Engineer: The binder covers a largely hydrophobic face of bacterial integration host factor subunit alpha, spanning its helices and the neighbouring strands.

The target sequence is MTLTKADLIESIYNQVGFSRSTSARMVETVLEIVKNKLESGEEVLISGFGKFSPRNKEQRRGRNPATGESLTLKERRIITFKCSSVLKKKINRD

The starting minibinder, 92 residues long, is SNEIKILLRILFNGGVFKRVKKIIIKAFKKKKPKILRRLLRKKKKKDDDDDDDIEIEIEIEIESVPADDFFLELLDKMEEQAEELIEELENE

Folding the sequences together gives this model.
């Protein structure tokens, strides 16, 4: 089952006791912060799990067949994930 | 207003949001480690330490995905890429 926004809101509502609307705003703020950091080029570290790092990938060359001119496709940004040593040790013990 | 939004970001980047972040991280760790376990086991034969010799590359158009959906979509795409890597290793 895919983790959903509703799952996160429900967990905060049940475990912390904020109102549903406040819990939703907190979840939305966390999700927004994560996106903004990665969009700006900053890494996002999730302690005990891993690190998401934005990278720029070299674009593939394209061609405009109508003109014959070479086109450089737009630069693509990817995100790499590296598993933390804590999570690796936890997984390897099992 | 923008000032209120900026203040909320500062507060949530500090310690005020720490418990909420822990709950989110814990929920994620419950649902995603099985695929990472499979991938790490396939790679472990090459090296016995816990360094980061596996990188999962995730293609996602950051600017086009709404903030509410972005991190969850990122996690789903990470899982998909991990499955592909596992299939590559199993076919060797």
């Amino acid at each position: 089952m895919t983790l959903t926004k509703a799952d996160l809101i429900e967990s905060i509502y049940n475990q912390v006791g904020f109102s549903r609307s406040t819990s939703a705003r907190m979840v939305e703020t966390v999700l927004e912060i994560v996106k903004n950091k990665l969009e700006s080029g900053e890494e996002v570290l999730i302690s005990g799990f891993g690190k998401f790092s934005p990278r720029n990938k070299e674009q593939r060359r394209g061609r405009n067949p109508a003109t014959g001119e070479s086109l450089t496709l737009k630069e693509r940004r990817i995100i790499t994930f590296k598993c933390s040593s804590v999570l690796k040790k936890k997984i390897n013990r099992d | 207003s923008n000032e209120i939004k900026i203040l909320l970001r500062i507060l949530f980047n500090g310690g005020v949001f720490k418990r909420v972040k822990k709950i989110i991280i814990k929920a994620f760790k419950k649902k995603k480690p099985k695929i990472l376990r499979r991938l790490l086991r396939k790679k472990k034969k090459k090296d016995d330490d816990d360094d980061d010799d596996i990188e999962i590359e995730i293609e996602i158009e950051i600017e086009s995905v709404p903030a509410d959906d972005f991190f969850l979509e990122l996690l789903d795409k990470m899982e998909e890429q991990a499955e592909e890597l596992i299939e590559e290793l199993e076919n060797e």

How does it sit on that face?

Analyst: Its second and third helices lie against the target's nonpolar side chains, and its strand pairs with the target's backbone at Ile79 and Phe81. Every structure and binding effect here is computed, not measured, and may be mistaken.

Engineer: The first step combines R9K, E63Q, F70N and M78D. How would you characterise their impact on the bound state?

Analyst: It is predicted to be greatly destabilised, with no reliable pose left. In the parent sequence, Phe70 rests on target Lys35 and Leu38, and Met78 on target Phe49, Phe52 and Phe81. Polar replacements plausibly spoil that packing. Binder Arg9, paired with target Glu32, and Glu63, near target Glu39, also change, so no single mutation can be blamed.

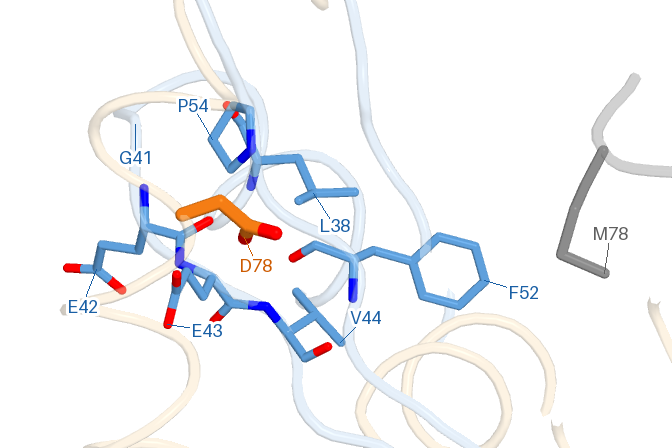
M78D overlaid on the earlier pose near target Leu38, Val44 and Phe52, with the old side chain gray, the new one orange and target residues blue. In every panel, a dashed line is a polar contact in that particular model; the text counts only contacts that most of the models share.

Engineer: Would I10E leave the binder binding any differently from the parent sequence?

Analyst: No, essentially no differently in the prediction. Neither isoleucine nor glutamate at this first-helix position keeps a steady hold on the target, which may be why a charge is tolerated.

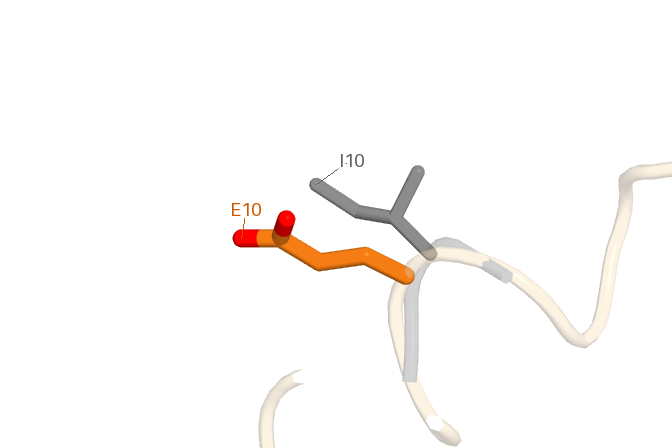
I10E, with no target residue near enough to draw.

Engineer: Does I62E disrupt association with the target?

Analyst: Yes, predicted association is severely disrupted, and no dependable pose emerges. Binder Ile62, in the loop after the strand, lies against target Lys35, Glu39, Arg77 and Ile79, and its backbone hydrogen-bonds to Lys35. Despite the positive neighbours, the site seems to need a nonpolar group, and glutamate may also be repelled by Glu39.

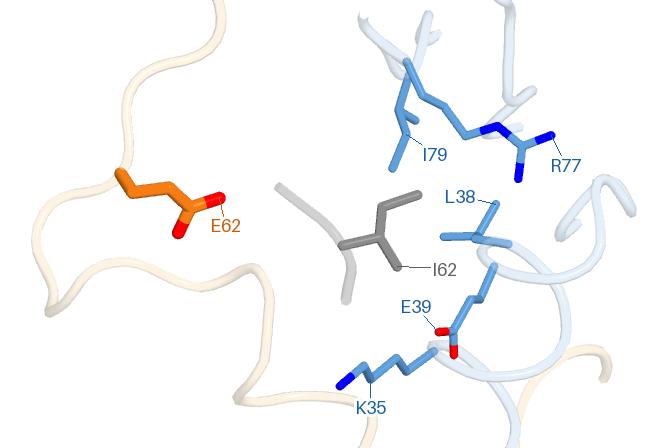
I62E overlaid on the earlier pose, among target Lys35, Leu38, Glu39, Arg77 and Ile79.

Engineer: Explain briefly how A27L changes binding.

Analyst: It boosts predicted binding, so the parent sequence now carries Leu27. In the binder's second helix, Ala27 only grazes target Leu3 and Leu8. A larger hydrophobic side chain could suit those neighbours, but leucine shows no persistent contact here, so the contacts don't explain the gain.

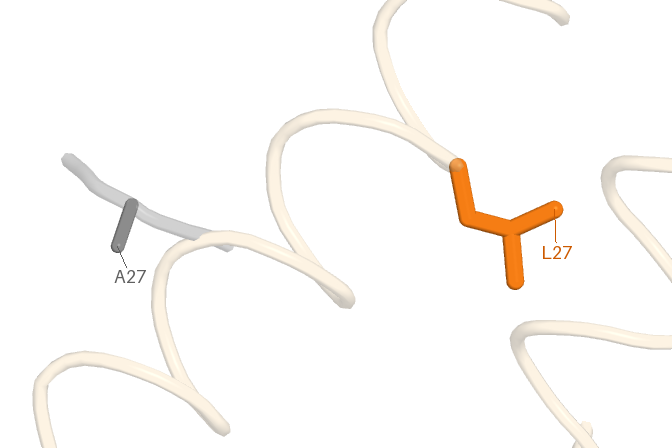
A27L, with the old binder overlaid on the new pose and no target residue within drawing range.

Engineer: Quick question: does F70R make the binder bind better?

Analyst: No, it is predicted to bind far worse, without a credible pose. Phe70, on the binder's third helix, fits against target Lys35, Leu38 and Ile79. Arginine probably gives up that ring packing while bringing positive charge close to the lysine.

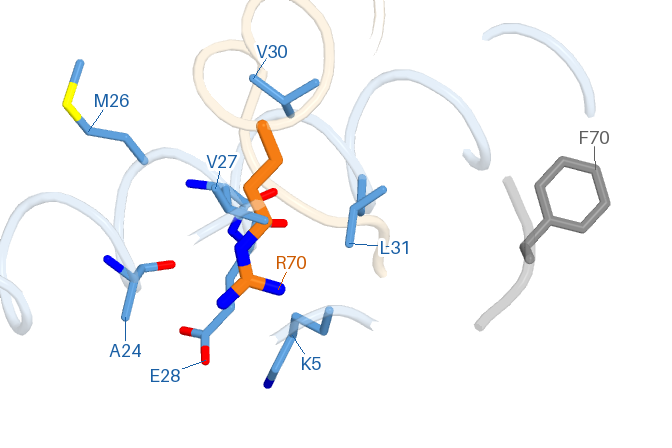
F70R overlaid on the earlier pose, near target Val27, Glu28, Val30 and Leu31.

Engineer: What does P33M do to the bound state?

Analyst: The modelled bound state is stabilised, and Met33 joins the parent sequence. Neither residue has a steady target contact at this step. Proline lacks the backbone hydrogen that helices use for bonding, so replacing it may settle the binder's second helix, though that is an inference.

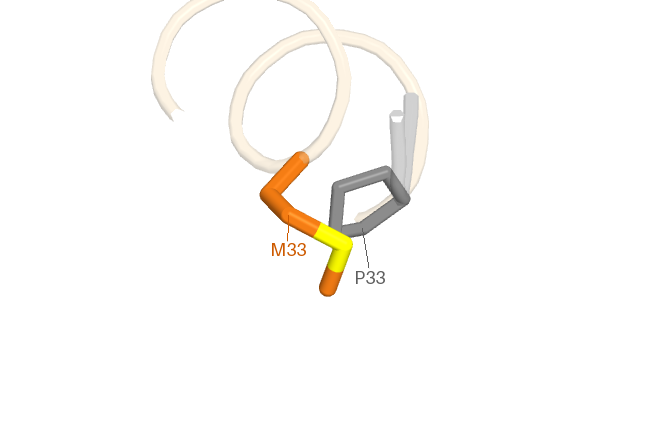
P33M, with no target residue close enough to show.

Engineer: Would binding be any different with D50I?

Analyst: No, it is expected to be much the same. This binder loop position stays clear of the target with either residue. Elsewhere, binder Glu63 gains a salt bridge to target Arg77, while binder Glu55 loses one to target Arg55.

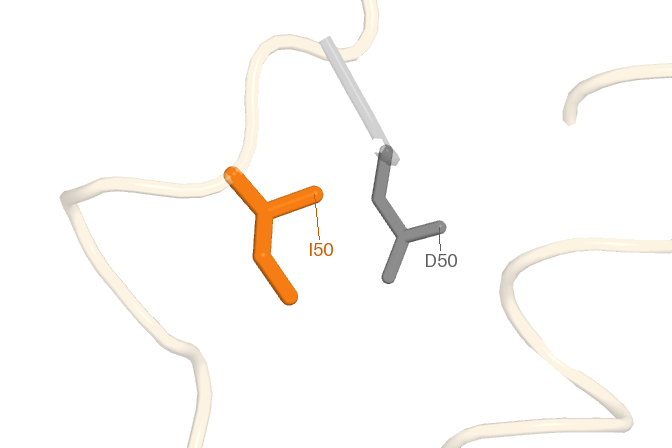
D50I, with the old binder overlaid on the new pose and no target residue nearby.

Engineer: Do L11I, E63L, A67S and F71L together disrupt association?

Analyst: Yes, predicted association is badly disrupted. Binder position 11 keeps its contacts with target Leu8 and Ile12, and Leu63 removes a like-charge approach to target Glu39. However, Ser67 loses alanine's packing on target Glu32 and merely brushes Lys35. Leu71 keeps target Leu31 and Val34 but no longer reaches Ile46 or Phe52. Salt bridges rearrange too, and this step cannot separate the causes.

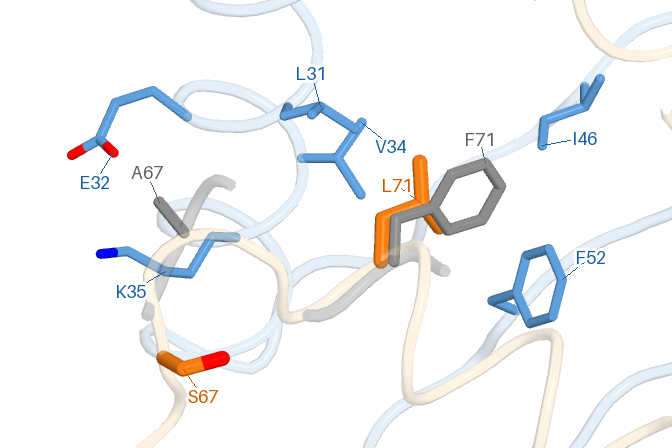
F71L and A67S beside target Leu31, Glu32, Val34, Lys35, Ile46 and Phe52.

Engineer: How does F70L change binding?

Analyst: It erodes predicted binding. Leucine still touches target Lys35 but loses Leu38. Binder Ile62 picks up Leu38, at the cost of its packing and backbone hydrogen bond with Lys35. Being hydrophobic seems insufficient at position 70, where phenylalanine's size and shape probably matter.

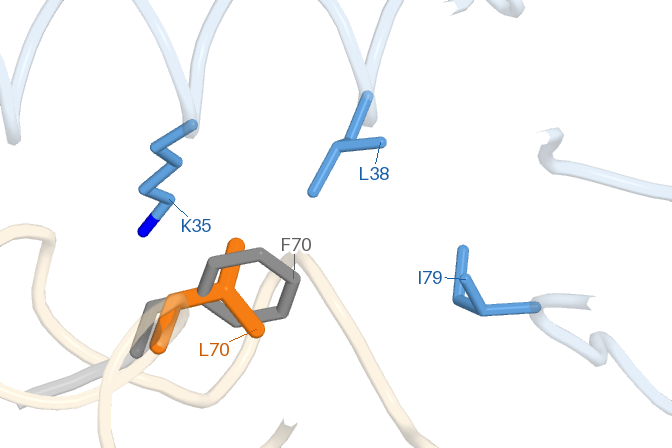
F70L beside target Lys35, Leu38 and Ile79.

Engineer: Does E57L make it bind better?

Analyst: No, predicted binding stays about the same. On the binder's strand, Glu57 forms a salt bridge with target Lys57 and leans on Ile78. Leucine keeps Ile78 and gives up the bridge for packing on target Thr80, apparently an even trade.

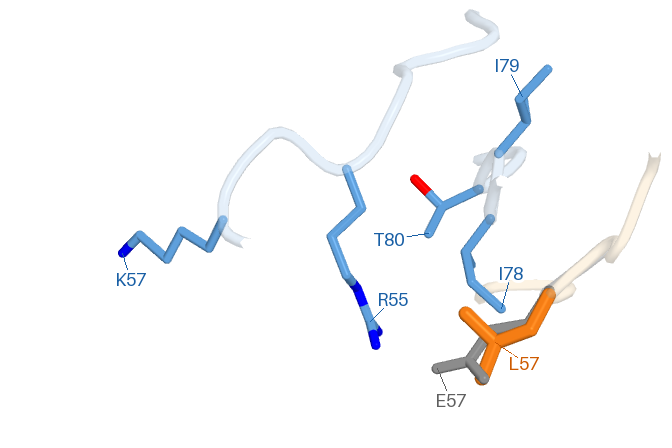
E57L near target Lys57, Ile78 and Thr80.

Engineer: How does F71V affect the bound state?

Analyst: It is essentially unaltered in the prediction. Valine in the binder's third helix keeps target Leu31 and Val34 while losing Ile46 and Phe52. Leu71 lost the same partners, so their loss alone is unlikely to explain that combined step's decline.

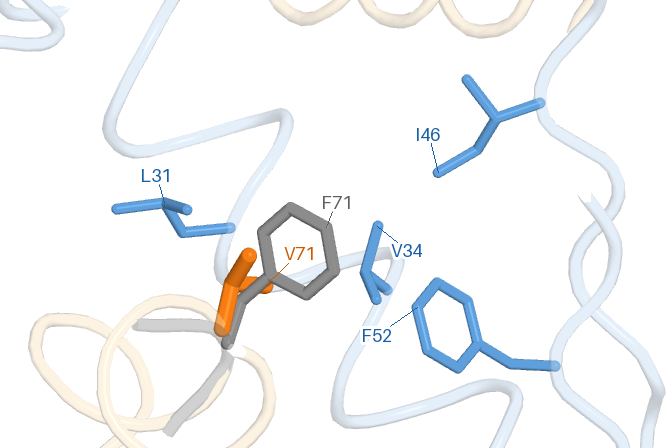
F71V with target Leu31, Val34, Ile46 and Phe52.

Engineer: Would I24W bind any differently from the parent sequence?

Analyst: Yes, more weakly, by the prediction. Ile24, in the binder's second helix, touches target Phe49, and tryptophan reaches Phe81 as well. But binder Ile56 loses its packing on Phe81, and binder Ile25 leaves target Leu87. The bulky ring may crowd out existing contacts.

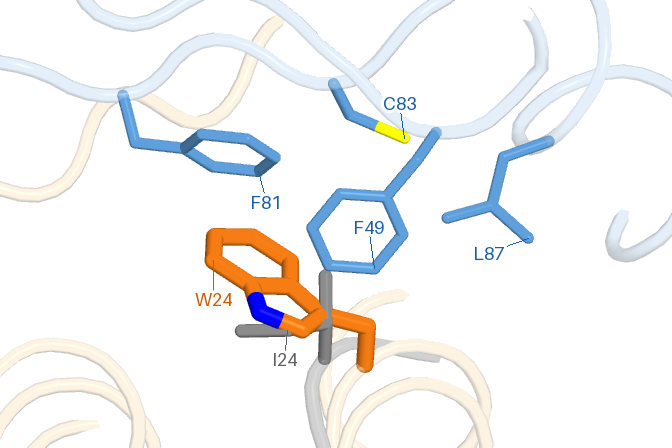
I24W among target Phe49, Phe81, Cys83 and Leu87.

Engineer: Do F28I, K32L, E55I and L75M together disrupt association?

Analyst: No, predicted association is promoted, and all four enter the parent sequence. Binder Leu32 trades lysine's hydrogen bond to target Asn92 for packing on Phe49. Binder Ile55 drops salt bridges to target Arg55 and Lys82 and rests on Thr80 and Lys82. Position 28 leaves target Cys83 and Ile91 and just skims Leu3, while position 75 leaves target Phe52.

The pose also shifts. Binder Phe17 settles onto target Met26, Thr29 and Val30, as binder Ile4 and Leu7 lose contacts with that helix. The new seating may help, but no one mutation can take the credit.

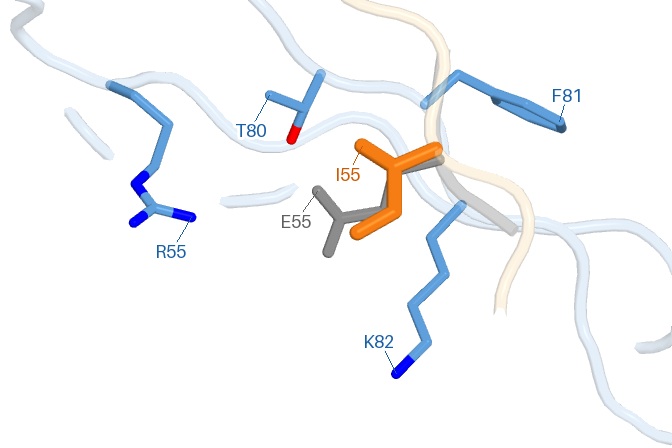
E55I beside target Arg55, Thr80, Phe81 and Lys82.

Engineer: Briefly, what does L74E do to binding?

Analyst: It sharply erodes predicted binding, leaving no trustworthy pose. Leu74, on the binder's third helix, nestles against target Phe52 and Ile79. A carboxylate there would probably shed its water without finding a compensating partner.

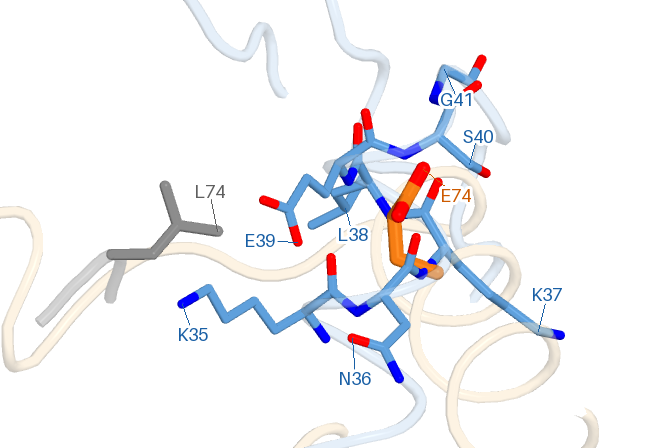
L74E overlaid on the earlier pose, near target Lys35, Lys37, Leu38 and Glu39.

Engineer: Do K5G, L27K, F70Y and E79R together improve binding?

Analyst: No, the combination is predicted to bind far worse. Binder Lys27 keeps target Leu3 and Leu8, which Leu27 now touches, and hydrogen-bonds to Ser11, but it puts charge beside nonpolar residues. Binder Tyr70 keeps target Lys35 and Leu38 but loses Ile79. Binder position 79 loses a faint touch on target Met1. Gly5, like the lysine before it, has no steady contact, though it could loosen the binder's first helix. Any of these might contribute.

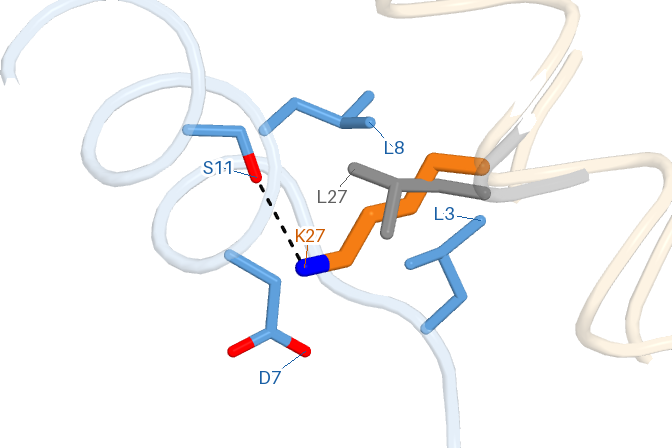
L27K beside target Leu3, Asp7, Leu8 and Ser11.

Engineer: What is the impact of R9K alone on the bound state?

Analyst: The computed bound state is practically unaltered. Binder Arg9 has no lasting contact in this parent sequence, whereas lysine forms a salt bridge with target Glu32 and touches Ile33. That brings no clear gain, but it suggests R9K was not the main trouble in the first step.

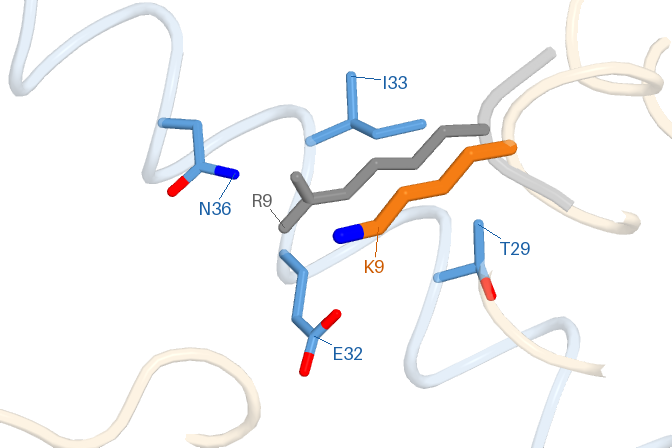
R9K near target Thr29, Glu32, Ile33 and Asn36.

Engineer: Would I55E change how the binder binds?

Analyst: No, hardly at all in the prediction. Restoring glutamate to the binder's strand keeps the packing on target Lys82 but loses Thr80, and binder Asp53 loses its salt bridge to Lys82. So Ile55 appears unnecessary for the gain from the combined step that introduced it.

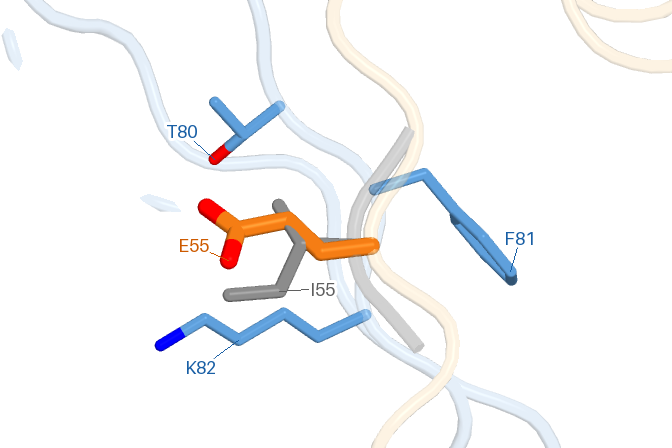
I55E beside target Thr80, Phe81 and Lys82.

Engineer: Does L72F disrupt association?

Analyst: No, predicted association is about unaffected, and Leu72 stays. Both residues reach from the binder's third helix to target Leu3, Thr4, Lys5 and Leu8, and phenylalanine adds Leu31. There seems to be room for the ring, but little benefit.

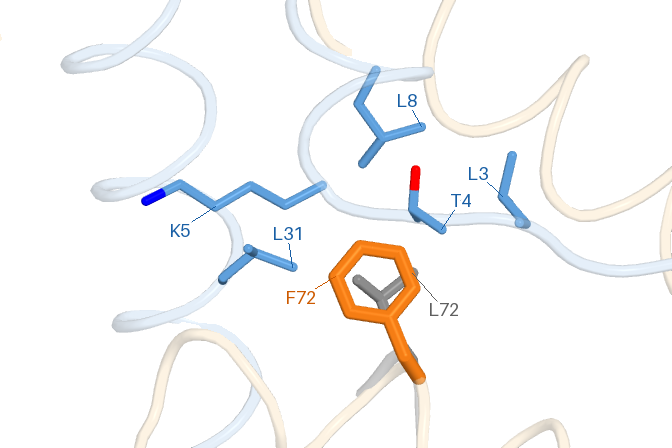
L72F among target Leu3, Thr4, Lys5, Leu8 and Leu31.

Engineer: Which design comes out best overall?

Analyst: The one carrying A27L, F28I, K32L, P33M, E55I and L75M. It is predicted to bind far better than the start, with a confidently modelled interface.

Its sequence is SNEIKILLRILFNGGVFKRVKKIIIKLIKKKLMKILRRLLRKKKKKDDDDDDDIIIEIEIEIESVPADDFFLELMDKMEEQAEELIEELENE

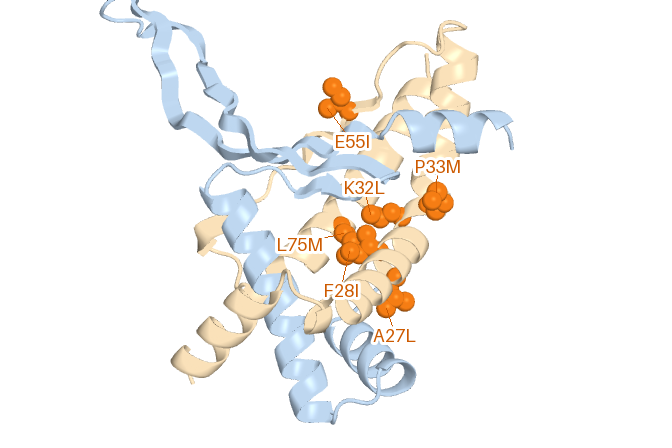
The whole final complex, with the target pale blue, the binder pale orange and side chains that differ from the start as orange spheres.

Engineer: What does this target want from a binder?

Analyst: The predictions favor hydrophobic side chains where the binder's loop and third helix meet target Leu38, Phe52, Ile79 and the side chain of Lys35. That means Ile62, Phe70 and Leu74, with phenylalanine preferred over leucine at 70. The best design also keeps Met78 on target Phe52 and Phe81, and backbone pairing through binder Ile56 and Ile58.

Along the second helix, they favor leucine at 27 and methionine over proline at 33. In the final pose, Leu27 meets target Leu3 and Leu8, while Met33 meets target Phe49 and Leu87. Binder Leu32 also covers Phe49 and Phe17 lies on target Met26 and Val30, though neither is tested alone.

There is latitude at binder positions 9, 10, 50, 55 and 57, and 71 and 72 accept some change in hydrophobic size. Trading salt bridges makes little predicted difference. The predictions argue against tryptophan at 24 and, above all, against glutamate at 62 or 74 and arginine at 70, which put charge where nonpolar packing appears to hold the interface together.